The target is the type-4 uracil-DNA glycosylase from Candidatus Bathyarchaeota archaeon.

Target sequence: MTEKLTKFKELNREIRGCRKCRLWLTRTHALPGEGNTSSKLILIAQAPGYTEDREGKMFIGPSGKKLDELFARVHIDREEIFMTNILRCMLPNYRRPRQDEINACTPYLDKEIELIHPKIIGTLGFVSARYIFKKYGIESELKFPYVCGKIFTVKDKKIIPLRHPAALLYNDSLQKEMIKNYGKLRKLLDSV

Binder at the start: MELSYYQIFFLIMKAAEKYKDPKELRKAFRELAEKYKKEFDKYGIRADEKGNIDFENEDEIFN

Predicted starting complex, target first:
Amino acid sequence: MTEKLTKFKELNREIRGCRKCRLWLTRTHALPGEGNTSSKLILIAQAPGYTEDREGKMFIGPSGKKLDELFARVHIDREEIFMTNILRCMLPNYRRPRQDEINACTPYLDKEIELIHPKIIGTLGFVSARYIFKKYGIESELKFPYVCGKIFTVKDKKIIPLRHPAALLYNDSLQKEMIKNYGKLRKLLDSV
Amino acid sequence: MELSYYQIFFLIMKAAEKYKDPKELRKAFRELAEKYKKEFDKYGIRADEKGNIDFENEDEIFN
């Protein structure tokens, strides 16, 4: 077993038992990131939904099904990428995360990024985009949804903010725009 | 009683979890938009006749 895989096993154990913020009081499961730990691409969303929390698996709820539909349209396989969240624990009643919850949980994300060394970071939704823009010193105005689909280059990394797939749960008219922007993610993957 | 922006968003997402049939889901969205028209107008949340919901800016208002 490689040292990287050992470090991921240790990290995931820490995540699953984490009590660093109040969200452990309402979660069923804390969810580590999933997928290809050698991926050139990390996708970062906000937090587990209700279905993910109950079942202990990422991106299997209604939003995850919309994400799979987008992946099929743009020819991305879940198994070739790594997917994770800003928060590892469900937000009750779909409330926005609090800054102290983000501060407590993002060290896990930073470690995932460190271990994977991705060339491409895609953010799904405003919360993950805000964190990643701050982490990499991107000074561009973060105005959702205007910023979605723009590609930012920081040293040897490409960062692309995207609409969260949850938007397709309540607005079918966004489908064409989102397929176009997720297609840029496919193009970036092909270029590395 | 007037609902907050997040209470409206919560209702939309609960419907998305509840209704697996797209026709029933879009009907639920139209009913929510009619019932809470004052909140939709106040918060800039648009609803079309097909039951699509468009939240105005996704920028945080209270960050």
């Amino acid at each position: 077993m490689t040292e990287k895989l050992t470090k991921f096993k240790e990290l995931n154990r820490e995540i699953r038992g984490c009590r660093k913020c109040r969200l452990w009081l309402t979660r069923t499961h804390a969810l580590p990131g999933e997928g290809n730990t050698s991926s050139k691409l990390i996708l970062i969303a906000q937090a587990p939904g209700y279905t993910e929390d109950r079942e202990g698996k990422m991106f299997i709820g209604p939003s995850g099904k919309k994400l799979d539909e987008l992946f099929a349209r743009v020819h991305i396989d879940r198994e070739e990428i790594f997917m994770t969240n800003i928060l590892r624990c469900m937000l009750p009643n779909y409330r926005r995360p609090r800054q102290d919850e983000i501060n407590a949980c993002t060290p896990y994300l930073d470690k995932e990024i460190e271990l994977i060394h991705p060339k491409i970071i895609g953010t799904l939704g405003f919360v993950s985009a805000r964190y990643i823009f701050k982490k990499y010193g991107i000074e561009s105005e973060l105005k959702f949804p205007y910023v979605c689909g723009k590609i930012f280059t920081v040293k040897d990394k490409k960062i692309i903010p995207l609409r969260h797939p949850a938007a397709l749960l309540y607005n079918d008219s966004l489908q064409k725009e989102m397929i176009k922007n997720y297609g840029k993610l496919r193009k970036l993957l092909d270029s590395v | 009683m007037e609902l907050s922006y997040y209470q409206i968003f919560f209702l939309i997402m609960k419907a998305a979890e509840k209704y697996k049939d797209p026709k029933e889901l879009r009907k639920a969205f139209r009913e929510l938009a009619e019932k809470y028209k004052k909140e939709f107008d106040k918060y800039g949340i648009r609803a079309d006749e097909k039951g699509n919901i468009d939240f105005e800016n996704e920028d945080e208002i209270f960050n």

Every structure here is modelled, and every change in binding is a computer's estimate made from those modelled interfaces, not a measurement.

Take the starting binder as the baseline. F55 lies in its short strand near the C-terminal end. With F55->M, is binding to the target tightened or loosened?

Loosened, by the look of it: predicted binding is plainly weaker, and the baseline stays as it is. F55 packs on the target's Y170, and M55 still does, but the binder's M13 loses its own contact with Y170. A likely reason is that a flexible methionine is a poorer partner for an aromatic ring than phenylalanine is.

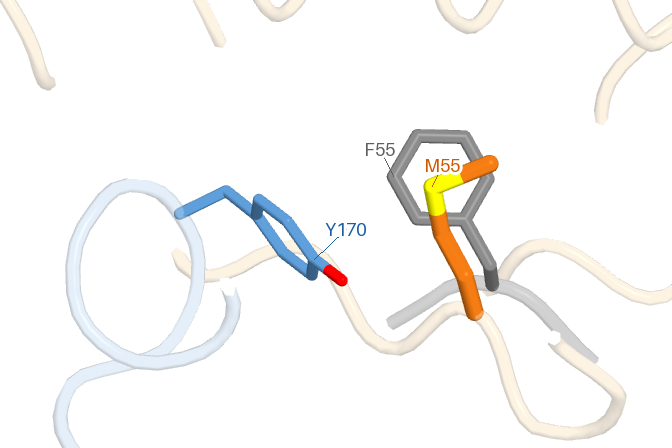
F55->M beside the target's Y170, with the old side chain in gray, the new one in orange and the target in blue. These views use one predicted model apiece and draw its polar contacts as dashes; the discussion ignores those that don't recur across predictions.

The next step moves to the binder's first helix, where E17 is an acidic residue. Would E17->T be a gain or a loss for binding to the target?

Neither one; predicted binding is about the same, and the mutation is not carried forward. E17 hydrogen-bonds to the target's Y94 and packs on it. T17 gives that up and packs on P62 instead, while the binder's F9 picks up Y170. The new contacts may simply offset the lost ones.

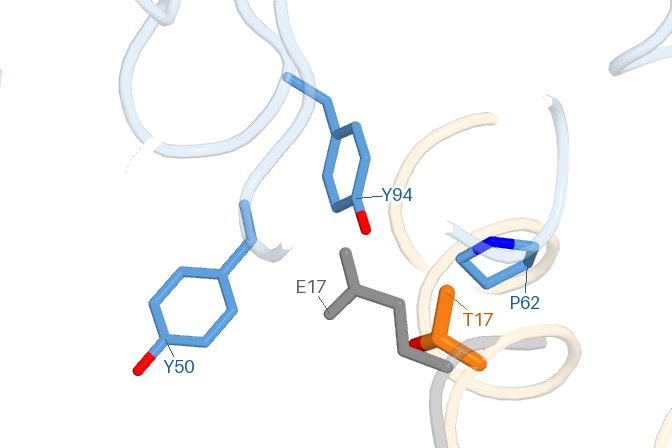
E17->T with the target's Y50, P62 and Y94.

Now four mutations arrive together: Y6->F and F10->Y in the first helix, F29->I in the second, and N52->V in the strand. Does Y6->F + F10->Y + F29->I + N52->V improve binding, or is it a liability?

It's a liability, and a large one by prediction, so the baseline is unchanged. The model no longer places the binder reliably, which leaves no new contacts to compare. In the baseline, F10 packs on the target's N93 and Y94, F29 packs on L169 and Y170, and N52 packs on N171 and hydrogen-bonds to the backbone of D172; Y6 only grazes R96. Valine cannot make N52's side-chain hydrogen bond, which may contribute, but the four mutations cannot be told apart here.

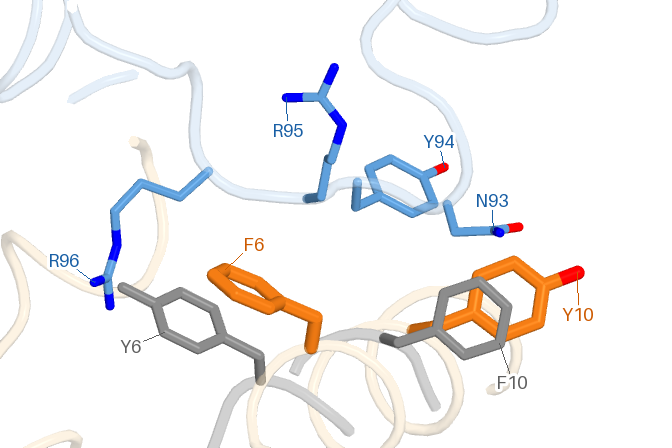
Y6->F and F10->Y with the target's N93, Y94, R95 and R96.

I53 is in the middle of the strand. What's I53->Y likely to do to binding?

Likely diminish it, and severely; the baseline stands. I53 packs on the target's Y170, pairs with it backbone to backbone, and also uses its backbone to hydrogen-bond to N171. With Y53 the predicted placement is no longer dependable, so the fate of each contact is unknown. Tyrosine is much bulkier than isoleucine, and there may be no room for it where the strand runs so close to the target.

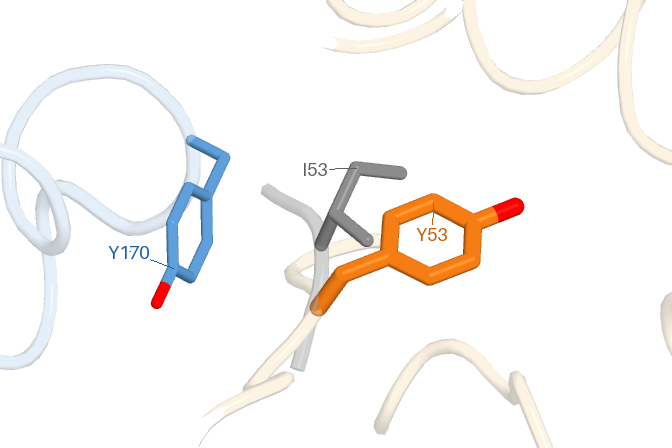
I53->Y beside the target's Y170.

The next four mutations are F10->H in the first helix, F29->M in the second, and E60->L and I61->M in the C-terminal tail. Does F10->H + F29->M + E60->L + I61->M strengthen the binding of the binder to the target?

No, binding is predicted to stay about the same, and none of the four is kept. H10 still packs on the target's N93 and Y94 and adds a hydrogen bond to the backbone of N93. M29 keeps Y170 but loses L169. L60 gives up a salt bridge with R130, as an uncharged side chain must, and M61 loses only a faint touch on R96. E17 also gains packing on P62. Gains and losses seem to balance, though their separate weights stay hidden.

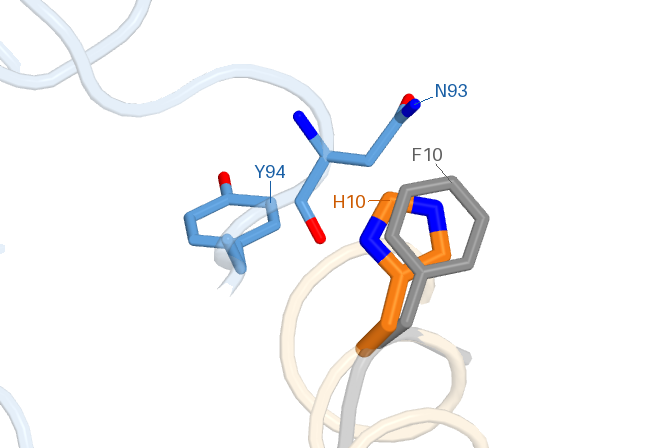
F10->H with the target's N93 and Y94.

Another group pairs Y6->M and F10->L in the first helix with F55->M in the strand and N57->A just after it. With Y6->M + F10->L + F55->M + N57->A, is binding to the target tightened or loosened?

Loosened, by a wide margin in the prediction, so the baseline remains. Again the binder has no reliable modelled position. Two aromatic anchors are replaced at once: F10, which packs on the target's N93 and Y94, and F55, which packs on Y170. Losing both rings could plausibly hurt, and F55->M alone was already predicted to be harmful. Y6 and N57 make only faint contact in the baseline, with R96 and F144.

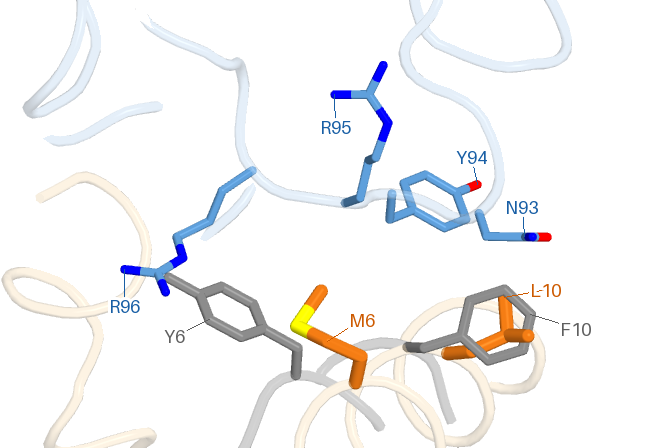
Y6->M and F10->L with the target's N93, Y94, R95 and R96.

The next step alters both helices, the strand and the tail. Would I12->V + F29->I + N52->H + D59->S be a gain or a loss for binding to the target?

A loss, plain though not extreme by prediction, and the baseline is kept. The pose is too uncertain to say what the new residues touch. At stake are I12's packing on the target's Y170, F29's on L169 and Y170, N52's contacts with N171 and the backbone of D172, and D59's hydrogen bond to the backbone of F144. The contacts don't show which change matters most.

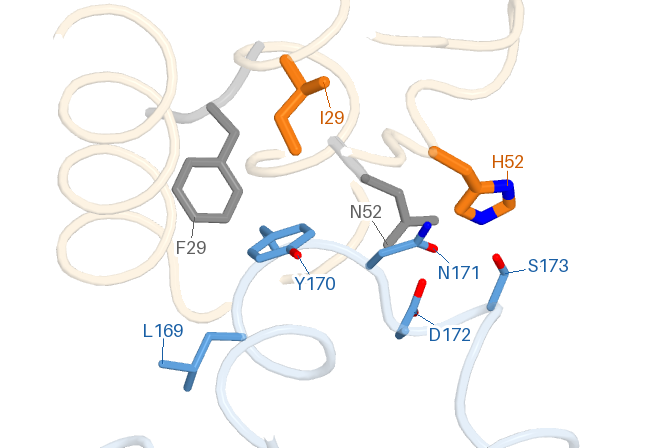
N52->H and F29->I with the target's L169, Y170, N171, D172 and S173.

N52 now changes alone. Does N52->K improve binding, or is it a liability?

It's a liability, with a large predicted loss, and the baseline keeps N52. Asparagine packs on the target's N171 and hydrogen-bonds to the backbone of D172. With lysine, no trustworthy placement comes out of the model. Lysine is longer and charged, so it probably cannot take over the compact polar role of asparagine, even with the acidic D172 nearby.

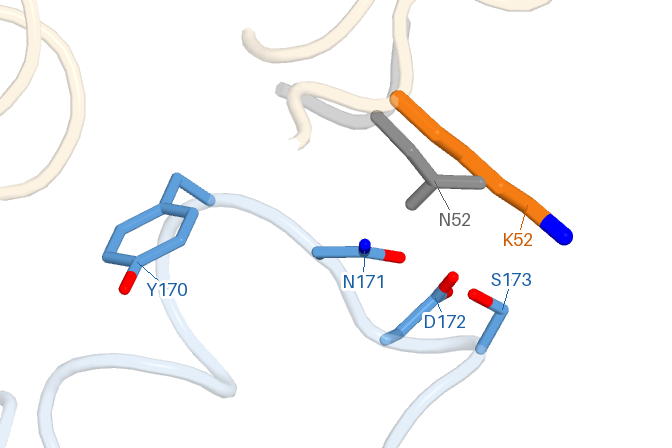
N52->K with the target's Y170, N171, D172 and S173.

Next door in the strand, D54 does little more than brush the target's N171. What's D54->Y likely to do to binding?

Likely enhance it: predicted binding is plainly better, and the baseline now carries D54->Y. Y54 packs on N171 and hydrogen-bonds to S173. Elsewhere, E58 gains packing on P145 and E60 forms a salt bridge with R96, while M13 loses Y170. Tyrosine probably helps because it offers both a broad ring and a polar group where aspartate made little use of the surface.

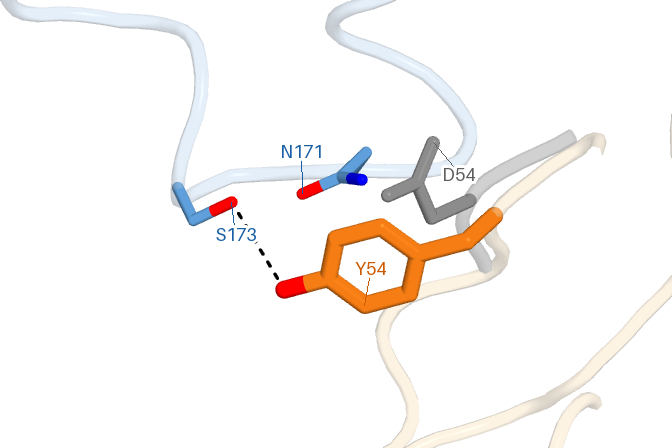
D54->Y with the target's N171 and S173.

On this new baseline, mutations fall in the first helix, the strand and the tail. Does E17->L + I53->L + I61->Y + N63->S strengthen the binding of the binder to the target?

No, binding is predicted to get plainly weaker, and the baseline is unchanged. L17 swaps a hydrogen bond to the target's Y94 for packing on Y50 and P62. L53 keeps its backbone bonds to Y170 and N171 but loses its packing on Y170. Y61 finds no lasting contact, S63 packs on Q46, M13 regains Y170, and D59 loses its hydrogen bond to the backbone of F144. The lost polar contacts may outweigh the new packing, but the mutations are not separated.

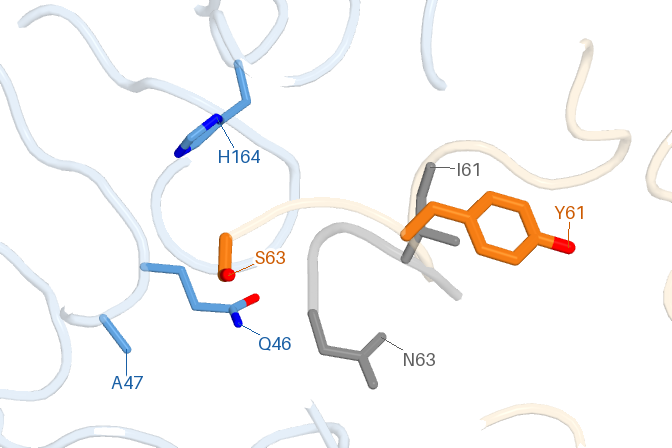
N63->S and I61->Y with the target's Q46, A47 and H164, the old binder laid onto the new pose.

Two of the next mutations, Y5->F and Y43->N, are at positions without steady target contact; the others are F10->Y in the first helix and D59->E in the tail. With Y5->F + F10->Y + Y43->N + D59->E, is binding to the target tightened or loosened?

Tightened, by the look of it: predicted binding is plainly better, and all four join D54->Y in the baseline. Y10 still packs on the target's N93 and Y94. E59 gives up D59's hydrogen bond to the backbone of F144 but packs on both F126 and F144, perhaps because glutamate is longer. F62 also gains packing on R96, P97 and V127. Which mutation deserves the credit is unresolved.

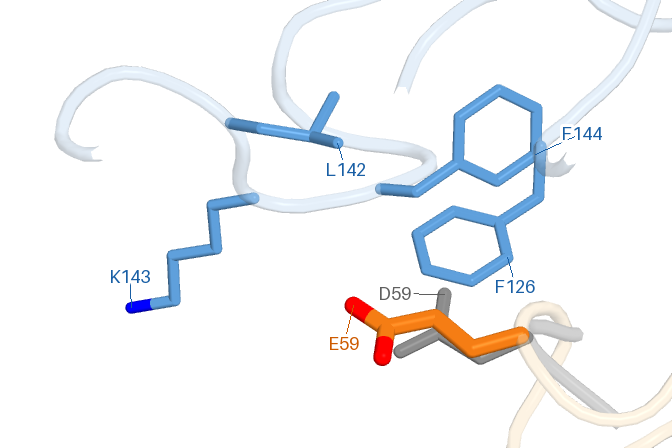
D59->E with the target's F126, L142, K143 and F144.

From there, side chains are trimmed or reshaped in the first helix, strand and tail. Would M13->G + F55->I + E60->G + F62->T be a gain or a loss for binding to the target?

A loss, and a large one by prediction; the baseline stays put. The variant has no dependable pose. The baseline stands to lose M13's packing on the target's Y94, F55's on Y170, E60's salt bridge with R96, and F62's packing on R96, P97 and V127. Glycine has no side chain to pack or carry charge, a likely part of the problem, though the shares cannot be divided.

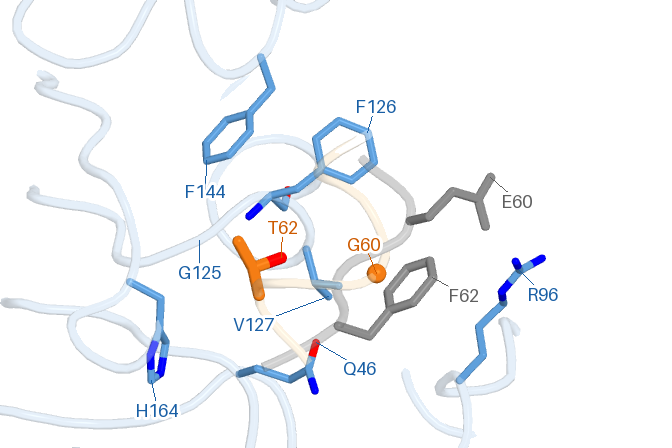
F62->T and E60->G with the target's Q46, R96, G125, F126, V127, F144 and H164, the variant laid onto the earlier design's pose.

E58 stands alone in the next step, in the loop after the strand. Does E58->A improve binding, or is it a liability?

It's a liability, with a large predicted loss, so E58 stays. It forms a salt bridge with the target's R163 and packs on F144 and P145; A58 holds none of these. The tail shifts too: E60 loses its salt bridge with R96, and F62 leaves R96 and P97 for A166. The simplest inference is that an uncharged, tiny alanine cannot satisfy R163.

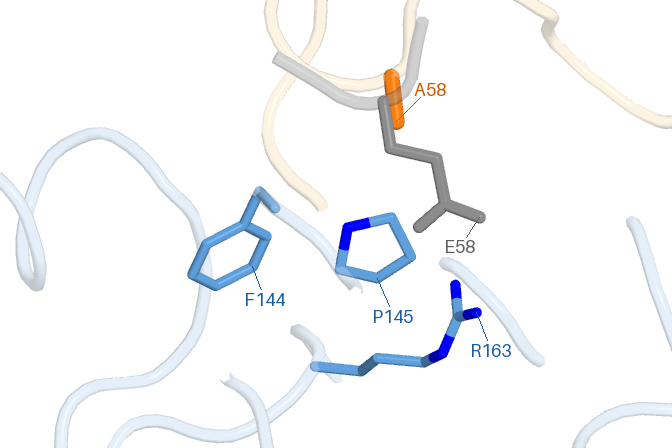
E58->A with the target's F144, P145 and R163.

Back in the strand, Y54 is tested with another ring. What's Y54->H likely to do to binding?

Likely diminish it, plainly, and the baseline keeps tyrosine. Y54 packs on the target's N171 and hydrogen-bonds to S173, whereas H54 only skims N171. R26 also loses its hydrogen bond to the backbone of L169, I53 its backbone bond to N171, and E58 its packing on F144; N63 gains a backbone bond to H164. Histidine's smaller ring probably covers less of this surface.

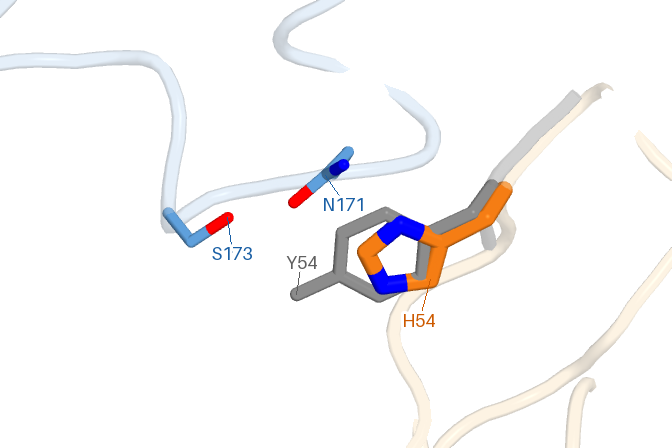
Y54->H with the target's N171 and S173.

N52 comes up once more, this time with a small polar replacement. Does N52->T strengthen the binding of the binder to the target?

No, binding is predicted to get much weaker, and the baseline is unchanged. T52 still packs on the target's N171 but no longer hydrogen-bonds to the backbone of D172. Its neighbors suffer: I53 loses its backbone bond to N171, and Y54 loses both N171 and S173. The binder's K20 also ends up near the target's K65, a like-charge pair. Being polar is apparently not enough here; threonine lacks asparagine's amide.

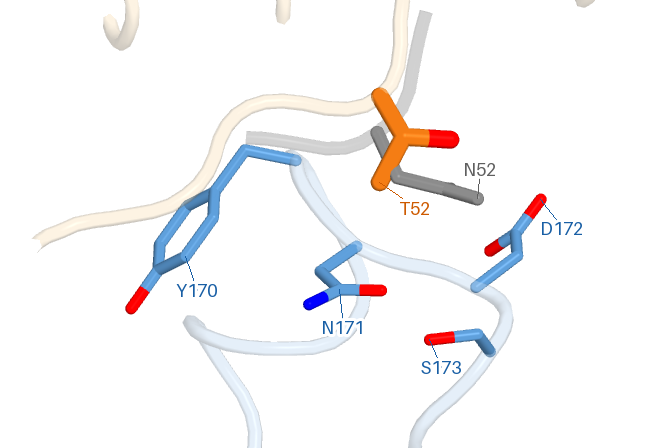
N52->T with the target's Y170, N171, D172 and S173.

One more combination touches the second helix, the strand and the tail. With R26->T + I53->L + E58->D + E59->R, is binding to the target tightened or loosened?

Loosened, and heavily so by prediction; none of the four is adopted. L53 keeps all of I53's contacts with Y170 and N171. T26, however, loses the salt bridge with the target's D172 and the hydrogen bond to the backbone of L169. D58 loses R163, F144 and P145, and R59 merely grazes R96. F62 drops R96, P97 and V127, while N63 gains F144. Lost charge pairing is a fair suspect, but the mutations came together.

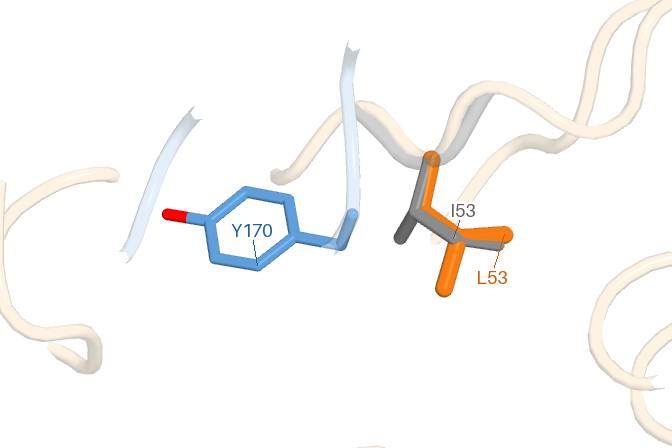
I53->L beside the target's Y170.

The best design overall is therefore the baseline with D54->Y, Y5->F, F10->Y, Y43->N and D59->E, predicted to bind far better than the starting binder.

Best binder: MELSFYQIFYLIMKAAEKYKDPKELRKAFRELAEKYKKEFDKNGIRADEKGNIYFENEEEIFN

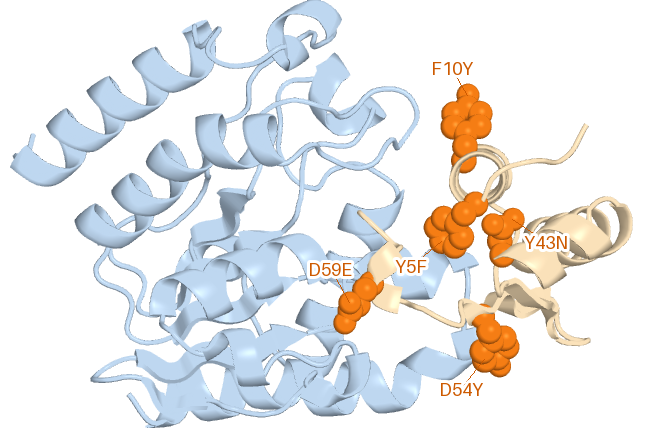
The whole complex, with the target in pale blue, the binder in pale orange and the side chains that differ from the start as orange spheres.

What does this target want from a binder? The predictions favor a strand that lies along Y170 to S173. Position 52 wants asparagine, since lysine and threonine each fail badly alone. Position 53 wants a compact aliphatic side chain: tyrosine fails alone, while leucine appears only in losing groups, so its own effect is unsettled. Position 54 wants tyrosine, which beats both aspartate and histidine. Position 55 wants phenylalanine against Y170, and methionine is a poorer substitute.

After the strand, position 58 wants glutamate, to pair with R163; alanine there is costly, and aspartate lost the contact within a losing group. Acidic residues at 59 and 60 and an aromatic at 62 suit the surface around R96, F126 and F144, but those lessons rest on combined mutations. So does keeping R26 to face D172.

On the first helix, position 10 tolerates tyrosine in a winning group and histidine in a neutral one, so a ring against N93 and Y94 is reasonable, though tyrosine also appears in a losing group. Position 17 is more forgiving, as threonine there changes little. Above all, avoid bulk at 53, swaps at 52, and the loss of charge at 58.